The target is a nucleotidyltransferase family protein from Clostridia: MDRQEILNRLMAFPYDRDEYWVITGSAMVMYGIKEHAGDIDLGCSVKMADLLESDGYLYGRTKDGNRWFKVGESIEIFESWLYGSTIKMEGFRVISLNGLIEMKEKIGREKDFKDIALIKSFLKVKEELYSGDLPQTR

The starting binder was a nanobody of 118 residues: EVQLVESGGGLVQPGGSLTLSCAASGSSISDYILAWYRQAPGKKRELVAGINDGRVTKYMDSVKGRFTISRDNAKNSVYLQMNSLRAEDTAVYYCAALRPHIFGKTYWGQGTLVTVSS

The two are predicted to dock like this:
Amino acid sequence: MDRQEILNRLMAFPYDRDEYWVITGSAMVMYGIKEHAGDIDLGCSVKMADLLESDGYLYGRTKDGNRWFKVGESIEIFESWLYGSTIKMEGFRVISLNGLIEMKEKIGREKDFKDIALIKSFLKVKEELYSGDLPQTR
Amino acid sequence: EVQLVESGGGLVQPGGSLTLSCAASGSSISDYILAWYRQAPGKKRELVAGINDGRVTKYMDSVKGRFTISRDNAKNSVYLQMNSLRAEDTAVYYCAALRPHIFGKTYWGQGTLVTVSS
Repeated sequence: MDRQEILNRLMAFPYDRDEYWVITGSAMVMYGIKEHAGDIDLGCSVKMADLLESDGYLYGRTKDGNRWFKVGESIEIFESWLYGSTIKMEGFRVISLNGLIEMKEKIGREKDFKDIALIKSFLKVKEELYSGDLPQTR
Repeated sequence: EVQLVESGGGLVQPGGSLTLSCAASGSSISDYILAWYRQAPGKKRELVAGINDGRVTKYMDSVKGRFTISRDNAKNSVYLQMNSLRAEDTAVYYCAALRPHIFGKTYWGQGTLVTVSS
């Protein structure tokens, strides 16, 4: 899924946007750091997890005791899974890049460390662009 | 790794009953969502029933009241009791063990054929 396909699916997703946030590889696509993600991964509030359970979605539990839901073929939702803060993109909450780094450090797969390197490179380029956009005094 | 093996399929008359079993080996499935899917010829594979680690269940509308999913974590197994079978229940039935994609793969069995015919 590319960025537009993720946005289209989230626009059709019938839950309160303030109660969930985009995480993991899906967040990297939202930032433009990756072009594609296999799934849409979301964190959600306890309130939203309760609604998902009440709506009849099956869930398992992670090692921390939090719920996870498989919603249709391509959406996975993790109760309370957030590091750092969120930002808004296109009306949807997305994990901050510093929070995403911490999240991928906790996951700790080889590909997650590759993703961390991409995120850090993106942050460095973004910082350089802001420095170039600022008025310079000689 | 998890290997799933279904059994209990066969030929049955309309109104009859079958019990499908799925035994897991390799690793415990106690943390997985367990599900039965079915696929009739020329149709998409569809979720029939699912059960979580807390024993919450979900059924497709057409099987509610006729089918019962259960799990036995000590035997590393999941079951589908199918009652009041109809011709439209004819399909290959697949056992699945579901995890978040970031923590592992969904595992599938090879399937067991259920034929409901008069």

The site on the target included a stretch from Gly56 to Thr62, with Leu58 and Tyr59 offering nonpolar surface, and an aromatic group made of Trp68, Phe78 and Trp81. It also held the acidic residues Asp39, Asp41 and Glu76, along with Ile107 and Arg109. Residues are numbered sequentially along each chain, without an antibody numbering scheme.

Every structure and outcome here was computed, and none was measured in an experiment. Each round made one change to the current lead, the best design up to that point, and was judged against it.

## Round 1: His101Asn

His101Asn, in the binder's CDR3 loop, was expected to reduce affinity sharply. Histidine had rested against the target's Asp39 and Glu76 and hydrogen bonded to both, with a further bond from its backbone to Glu76. The variant could not be placed reliably, perhaps because the shorter asparagine was less able to reach these acids.

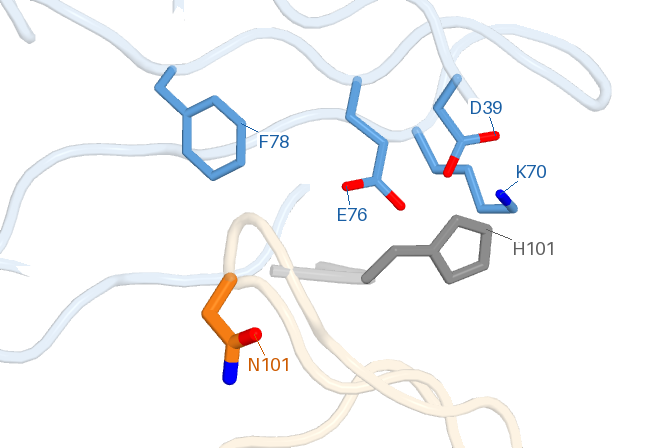
His101Asn overlaid on the earlier pose, with the old side chain in gray, the new one in orange and target residues Asp39, Lys70, Glu76 and Phe78 in blue. Each close-up shows one of several predicted models, with close polar atoms joined by dashes; a bond that most other predictions lack is treated as absent in the text.

## Round 2: Ile102Tyr

Next door, Ile102Tyr was expected to hurt. Isoleucine had lain against the target's Phe78 and Trp81 while its backbone hydrogen bonded to Arg109. Tyrosine left the binding position uncertain, and its long ring may have been an awkward fit. The starting design remained the lead.

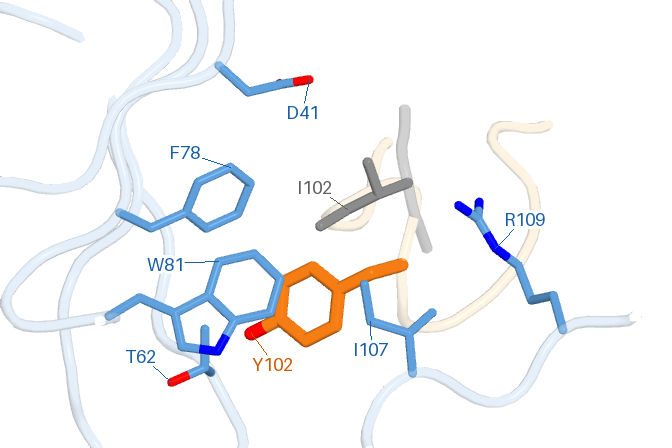
Ile102Tyr with target residues including Phe78, Trp81, Ile107 and Arg109.

## Round 3: Pro100Ser

Pro100Ser, also in CDR3, was expected to enhance affinity and was carried forward. Serine kept proline's contacts with the target's Trp68 and Phe78 and added a hydrogen bond to Glu76. The binder's Ile102 now reached the target's Ile107, and its Phe103 settled against Phe78 and Trp81. Removing the rigid proline may have let the loop fit more closely.

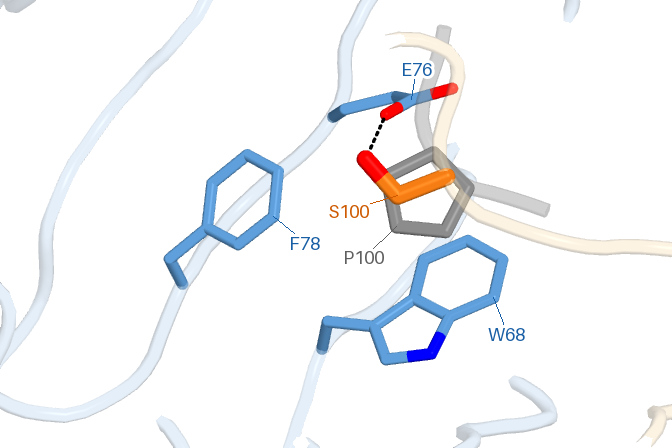
Pro100Ser beside the target's Trp68, Glu76 and Phe78.

## Round 4: Val56Tyr

In CDR2, Val56Tyr was expected to leave affinity about the same. Valine had touched the target's Leu58, whereas tyrosine leaned on the target's Gly56 and hydrogen bonded to its backbone. The trade appeared to be even, and valine stayed.

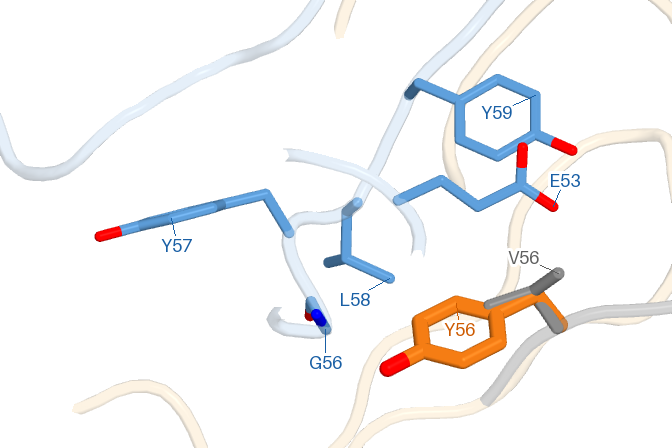
Val56Tyr with target residues including Gly56, Tyr57, Leu58 and Tyr59.

## Round 5: Ser100Tyr

A large drop in affinity was predicted for Ser100Tyr. Serine had fitted against the target's Trp68 and Phe78 while bonding to Glu76, but no dependable complex emerged with tyrosine. Although aromatic rings often pair well, there was probably too little room for another here.

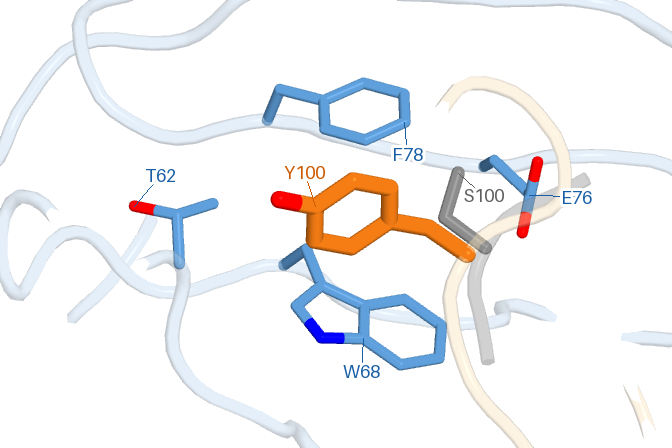
Ser100Tyr among the target's Thr62, Trp68, Glu76 and Phe78.

## Round 6: Gly50Ile

Gly50Ile, in CDR2, was expected to reduce affinity and was set aside. Glycine had only grazed the target's Leu58, and isoleucine made fuller contact with it. Such a nonpolar pairing would normally be favorable, so the contacts did not explain the result.

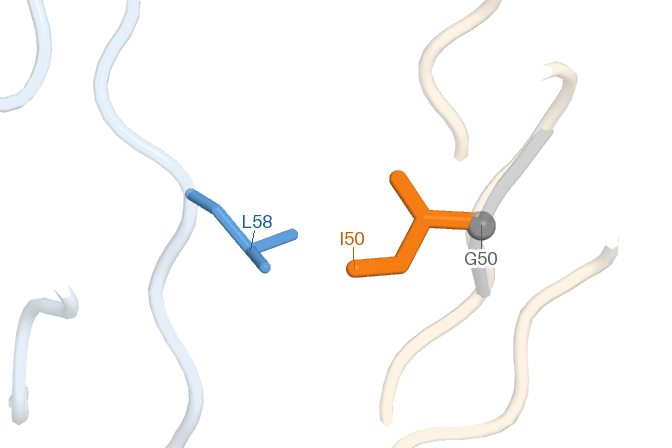
Gly50Ile near the target's Leu58, with the old binder overlaid on the new pose.

## Round 7: Lys58Leu

The CDR2 change Lys58Leu was expected to hurt. Both the old lysine and the new leucine lay against the target's Leu58, which happens to share their number. The contacts offered no clear reason for the loss, and the current lead kept its lysine.

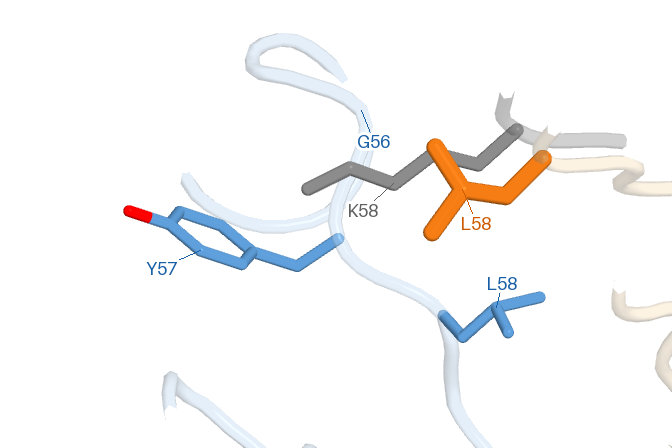
The binder's Lys58Leu change beside the target's Gly56, Tyr57 and Leu58.

## Round 8: Ile33Val

Ile33Val, in CDR1, was expected to help, and the variant became the current lead. Isoleucine had touched the target's Leu58, Tyr59, Gly60 and Trp68, while the smaller valine touched only Leu58. The binder's Ser100 also lost its hydrogen bond to Glu76. These losses did not account for the gain, though they suggested that the serine's bond was dispensable.

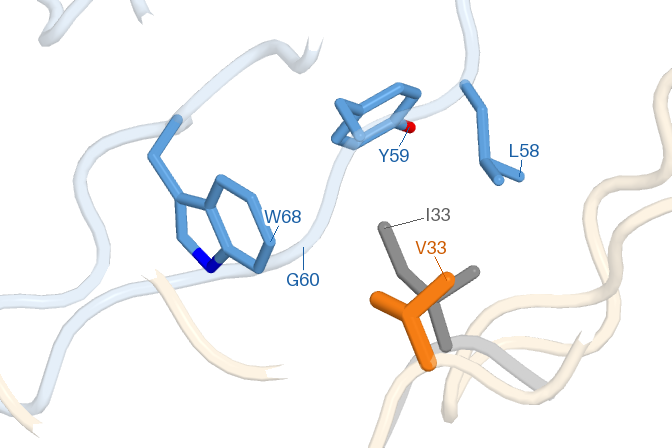
Ile33Val with the target's Leu58, Tyr59, Gly60 and Trp68.

## Round 9: His101Asp

His101Asp was expected to hurt badly. In the current lead, histidine sat against the target's Asp39, Asp41 and Glu76, hydrogen bonding to Asp41 through its side chain and to Glu76 through its backbone. The aspartate variant had no reliable placement, plausibly because these acids repelled its negative charge.

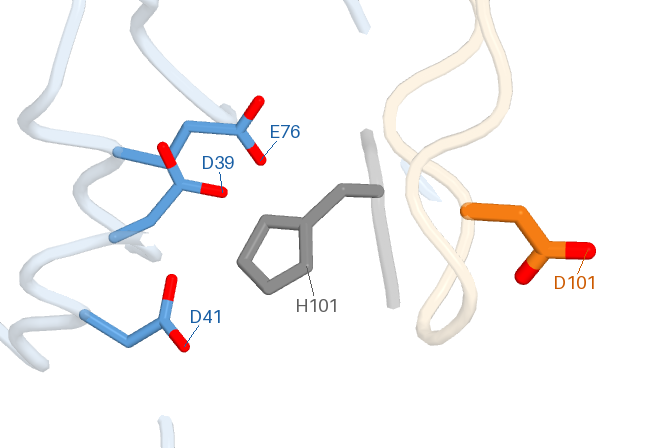
His101Asp overlaid on the earlier pose, with the target's Asp39, Asp41 and Glu76.

## Round 10: His101Ser

At the same position, His101Ser was expected to reduce affinity. Serine preserved the backbone hydrogen bond to the target's Glu76 and bonded to it through its hydroxyl too, but gave up histidine's contacts with Asp39 and Asp41. It seemed too short to span the acidic patch, and histidine stayed.

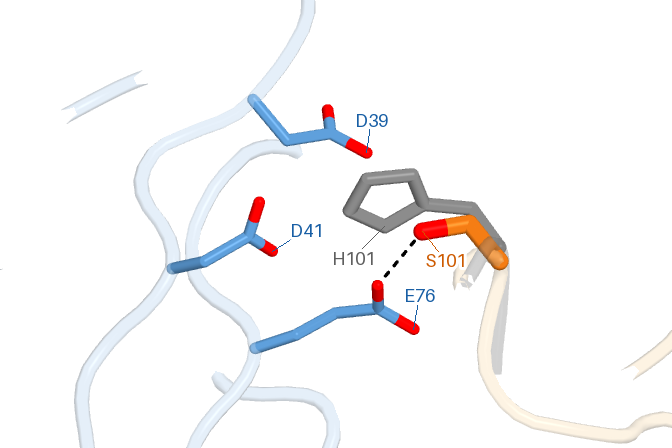
His101Ser facing the target's Asp39, Asp41 and Glu76.

## Round 11: Ile51Leu

Little difference in affinity was predicted for Ile51Leu in CDR2. Isoleucine had only brushed the target's Leu58, and leucine made no lasting contact. The binder's Leu47 and Asn52 picked up packing against the target's Leu58 and Tyr59, respectively, with no evident net benefit. The change was not kept.

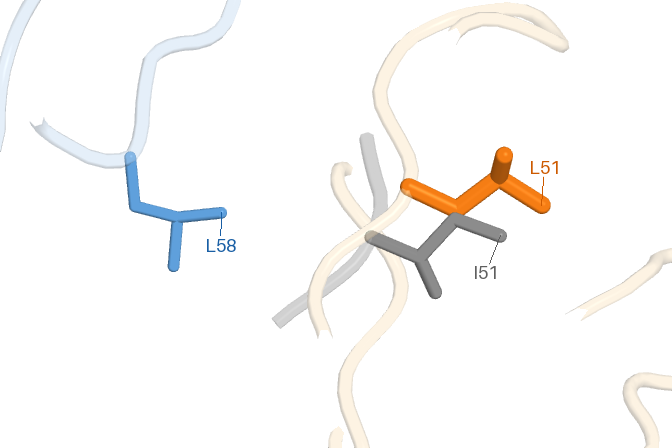
Ile51Leu shown with the target's Leu58.

## Round 12: Ser100Met

Ser100Met was expected to reduce affinity greatly. Serine had been nestled against the target's Trp68 and Phe78, and with methionine the binder could not be positioned with confidence. A flexible side chain had now fared as poorly as tyrosine's ring, which pointed to size as the likely problem.

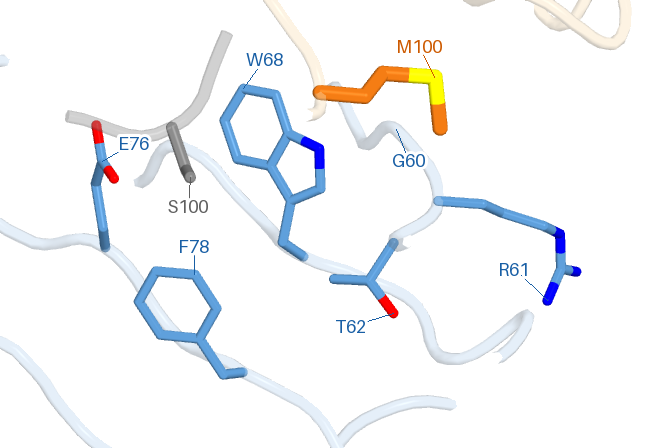
Ser100Met overlaid on the earlier pose, with target residues including Thr62, Trp68, Glu76 and Phe78.

## Round 13: Gly50Trp

Gly50Trp was expected to enhance affinity and joined the current lead. Where glycine had scarcely reached the target's Leu58, tryptophan spread across Tyr57, Leu58 and Tyr59. The binder's Lys58 also gained a contact with the target's Gly56. Since isoleucine had been unfavorable here, the benefit probably came from the reach and flat shape of the ring more than from nonpolar bulk alone.

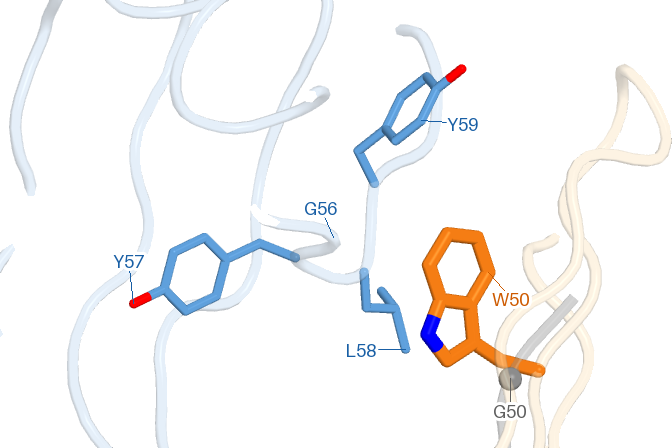
Gly50Trp alongside the target's Gly56, Tyr57, Leu58 and Tyr59.

## Round 14: His101Lys

His101Lys was expected to be roughly neutral. Lysine lost histidine's contacts with the target's Asp41 but still lay against Asp39 and Glu76, kept the backbone bond to Glu76 and formed a salt bridge with Asp39. Its length and positive charge apparently made it a fair substitute, though the current lead retained histidine.

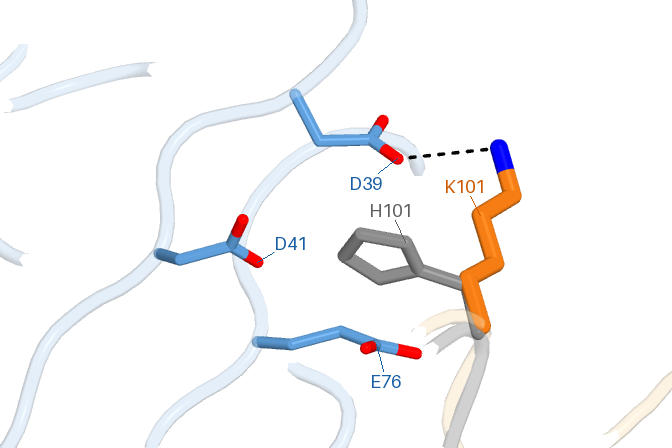
His101Lys with the target's Asp39, Asp41 and Glu76.

## Round 15: Phe103Ser

Predicted affinity held about steady with Phe103Ser in CDR3. Phenylalanine had rested on the target's Phe78 and Trp81, while serine found no consistent partner, and the binder's His101 lost its contact with Asp39. The ring seemed to contribute less than its contacts implied. The change was not carried forward.

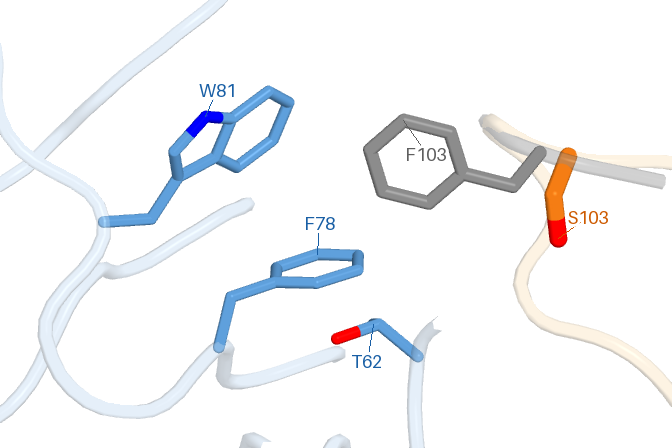
Phe103Ser near the target's Thr62, Phe78 and Trp81.

## Round 16: Asp53Glu

Asp53Glu, in CDR2, was expected neither to help nor to hurt. Aspartate had skimmed the target's Gly60 and Arg61, and the longer glutamate pressed against Gly60 and hydrogen bonded to the backbone of Arg61. The cost of ordering a more flexible side chain may have offset those gains. Aspartate stayed.

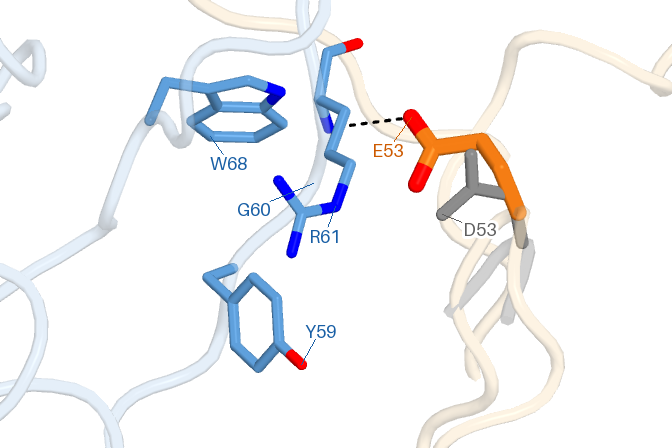
Asp53Glu beside the target's Tyr59, Gly60, Arg61 and Trp68.

## Round 17: Trp50Ile

Trp50Ile was expected to reduce affinity by a wide margin. Tryptophan had covered the target's Tyr57, Leu58 and Tyr59, but isoleucine reached only Leu58. The binder's Lys58 lost touch with the target's Gly56, and its Arg99 came near the target's Lys63, a potentially repulsive pair of positive charges. New contacts from the binder's Val56 to Leu58 and Ile102 to Asp41 apparently could not compensate, and tryptophan was retained.

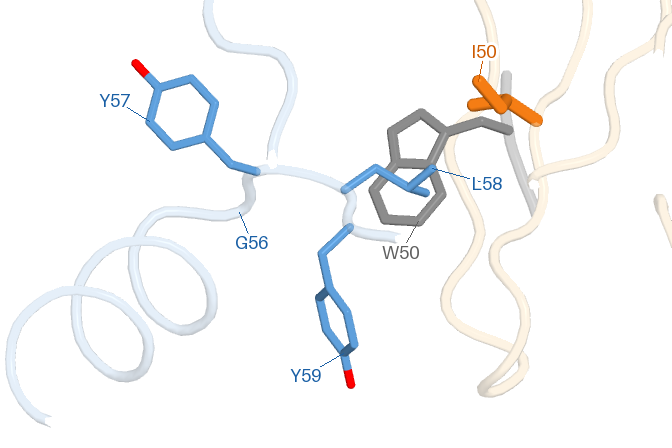
Trp50Ile with the target's Gly56, Tyr57, Leu58 and Tyr59.

## Round 18: Asn52Glu

The CDR2 change Asn52Glu was expected to hurt severely. Asparagine had hydrogen bonded to the backbone of the target's Tyr59, whereas glutamate made only glancing contact with Tyr59 and Arg61. Glutamate is longer and lacks the amide's hydrogen bond donor, and either difference could have cost that bond. Asparagine stayed.

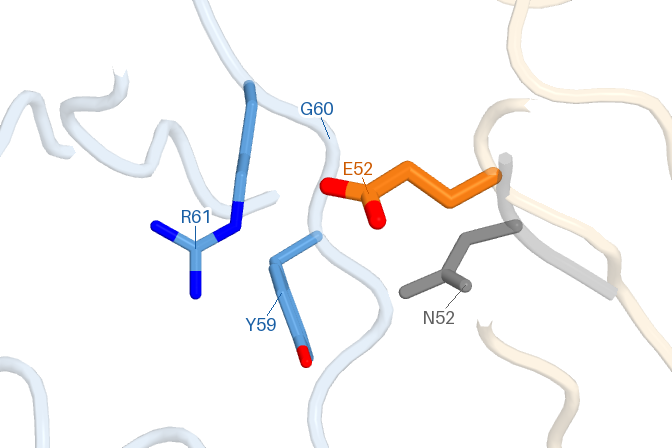
Asn52Glu next to the target's Tyr59, Gly60 and Arg61.

## What this target wants from a binder

The best design of the series came from round 13 and carried Pro100Ser, Ile33Val and Gly50Trp: EVQLVESGGGLVQPGGSLTLSCAASGSSISDYVLAWYRQAPGKKRELVAWINDGRVTKYMDSVKGRFTISRDNAKNSVYLQMNSLRAEDTAVYYCAALRSHIFGKTYWGQGTLVTVSS

It was expected to bind far better than the starting nanobody, and its interface was predicted with confidence.

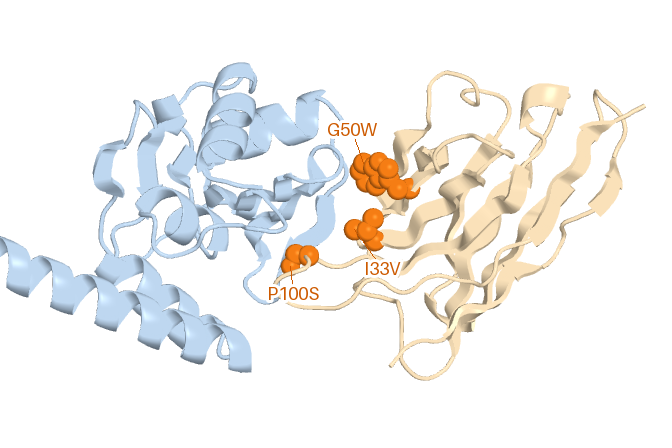
The whole final complex, with the target in pale blue, the binder in pale orange and the side chains that differ from the start as orange spheres.

Along the target's Gly56 to Tyr59 stretch, the predictions favored a broad aromatic side chain at binder position 50, where tryptophan beat both glycine and isoleucine. They also favored Asn52, with its hydrogen bond to the target's backbone, over glutamate. Valine was preferred to isoleucine at binder position 33 and lysine to leucine at 58, for reasons the contacts left open.

Against the target's aromatic group, the predictions favored a small residue at binder position 100, with serine ahead of proline and the bulkier tyrosine and methionine to be avoided. At 102, the compact, nonpolar isoleucine was preferred to tyrosine. Facing the target's acids, position 101 did best with histidine or lysine, both able to reach across the patch and donate hydrogen bonds. Shorter side chains, whether neutral or negative, were expected to weaken binding.

Binder positions 51, 53, 56 and 103 each tolerated the one substitution tried. Extra contacts alone were a poor guide to predicted affinity, which seemed to depend most on suitable size, shape and charge at positions 50, 52, 100 and 101.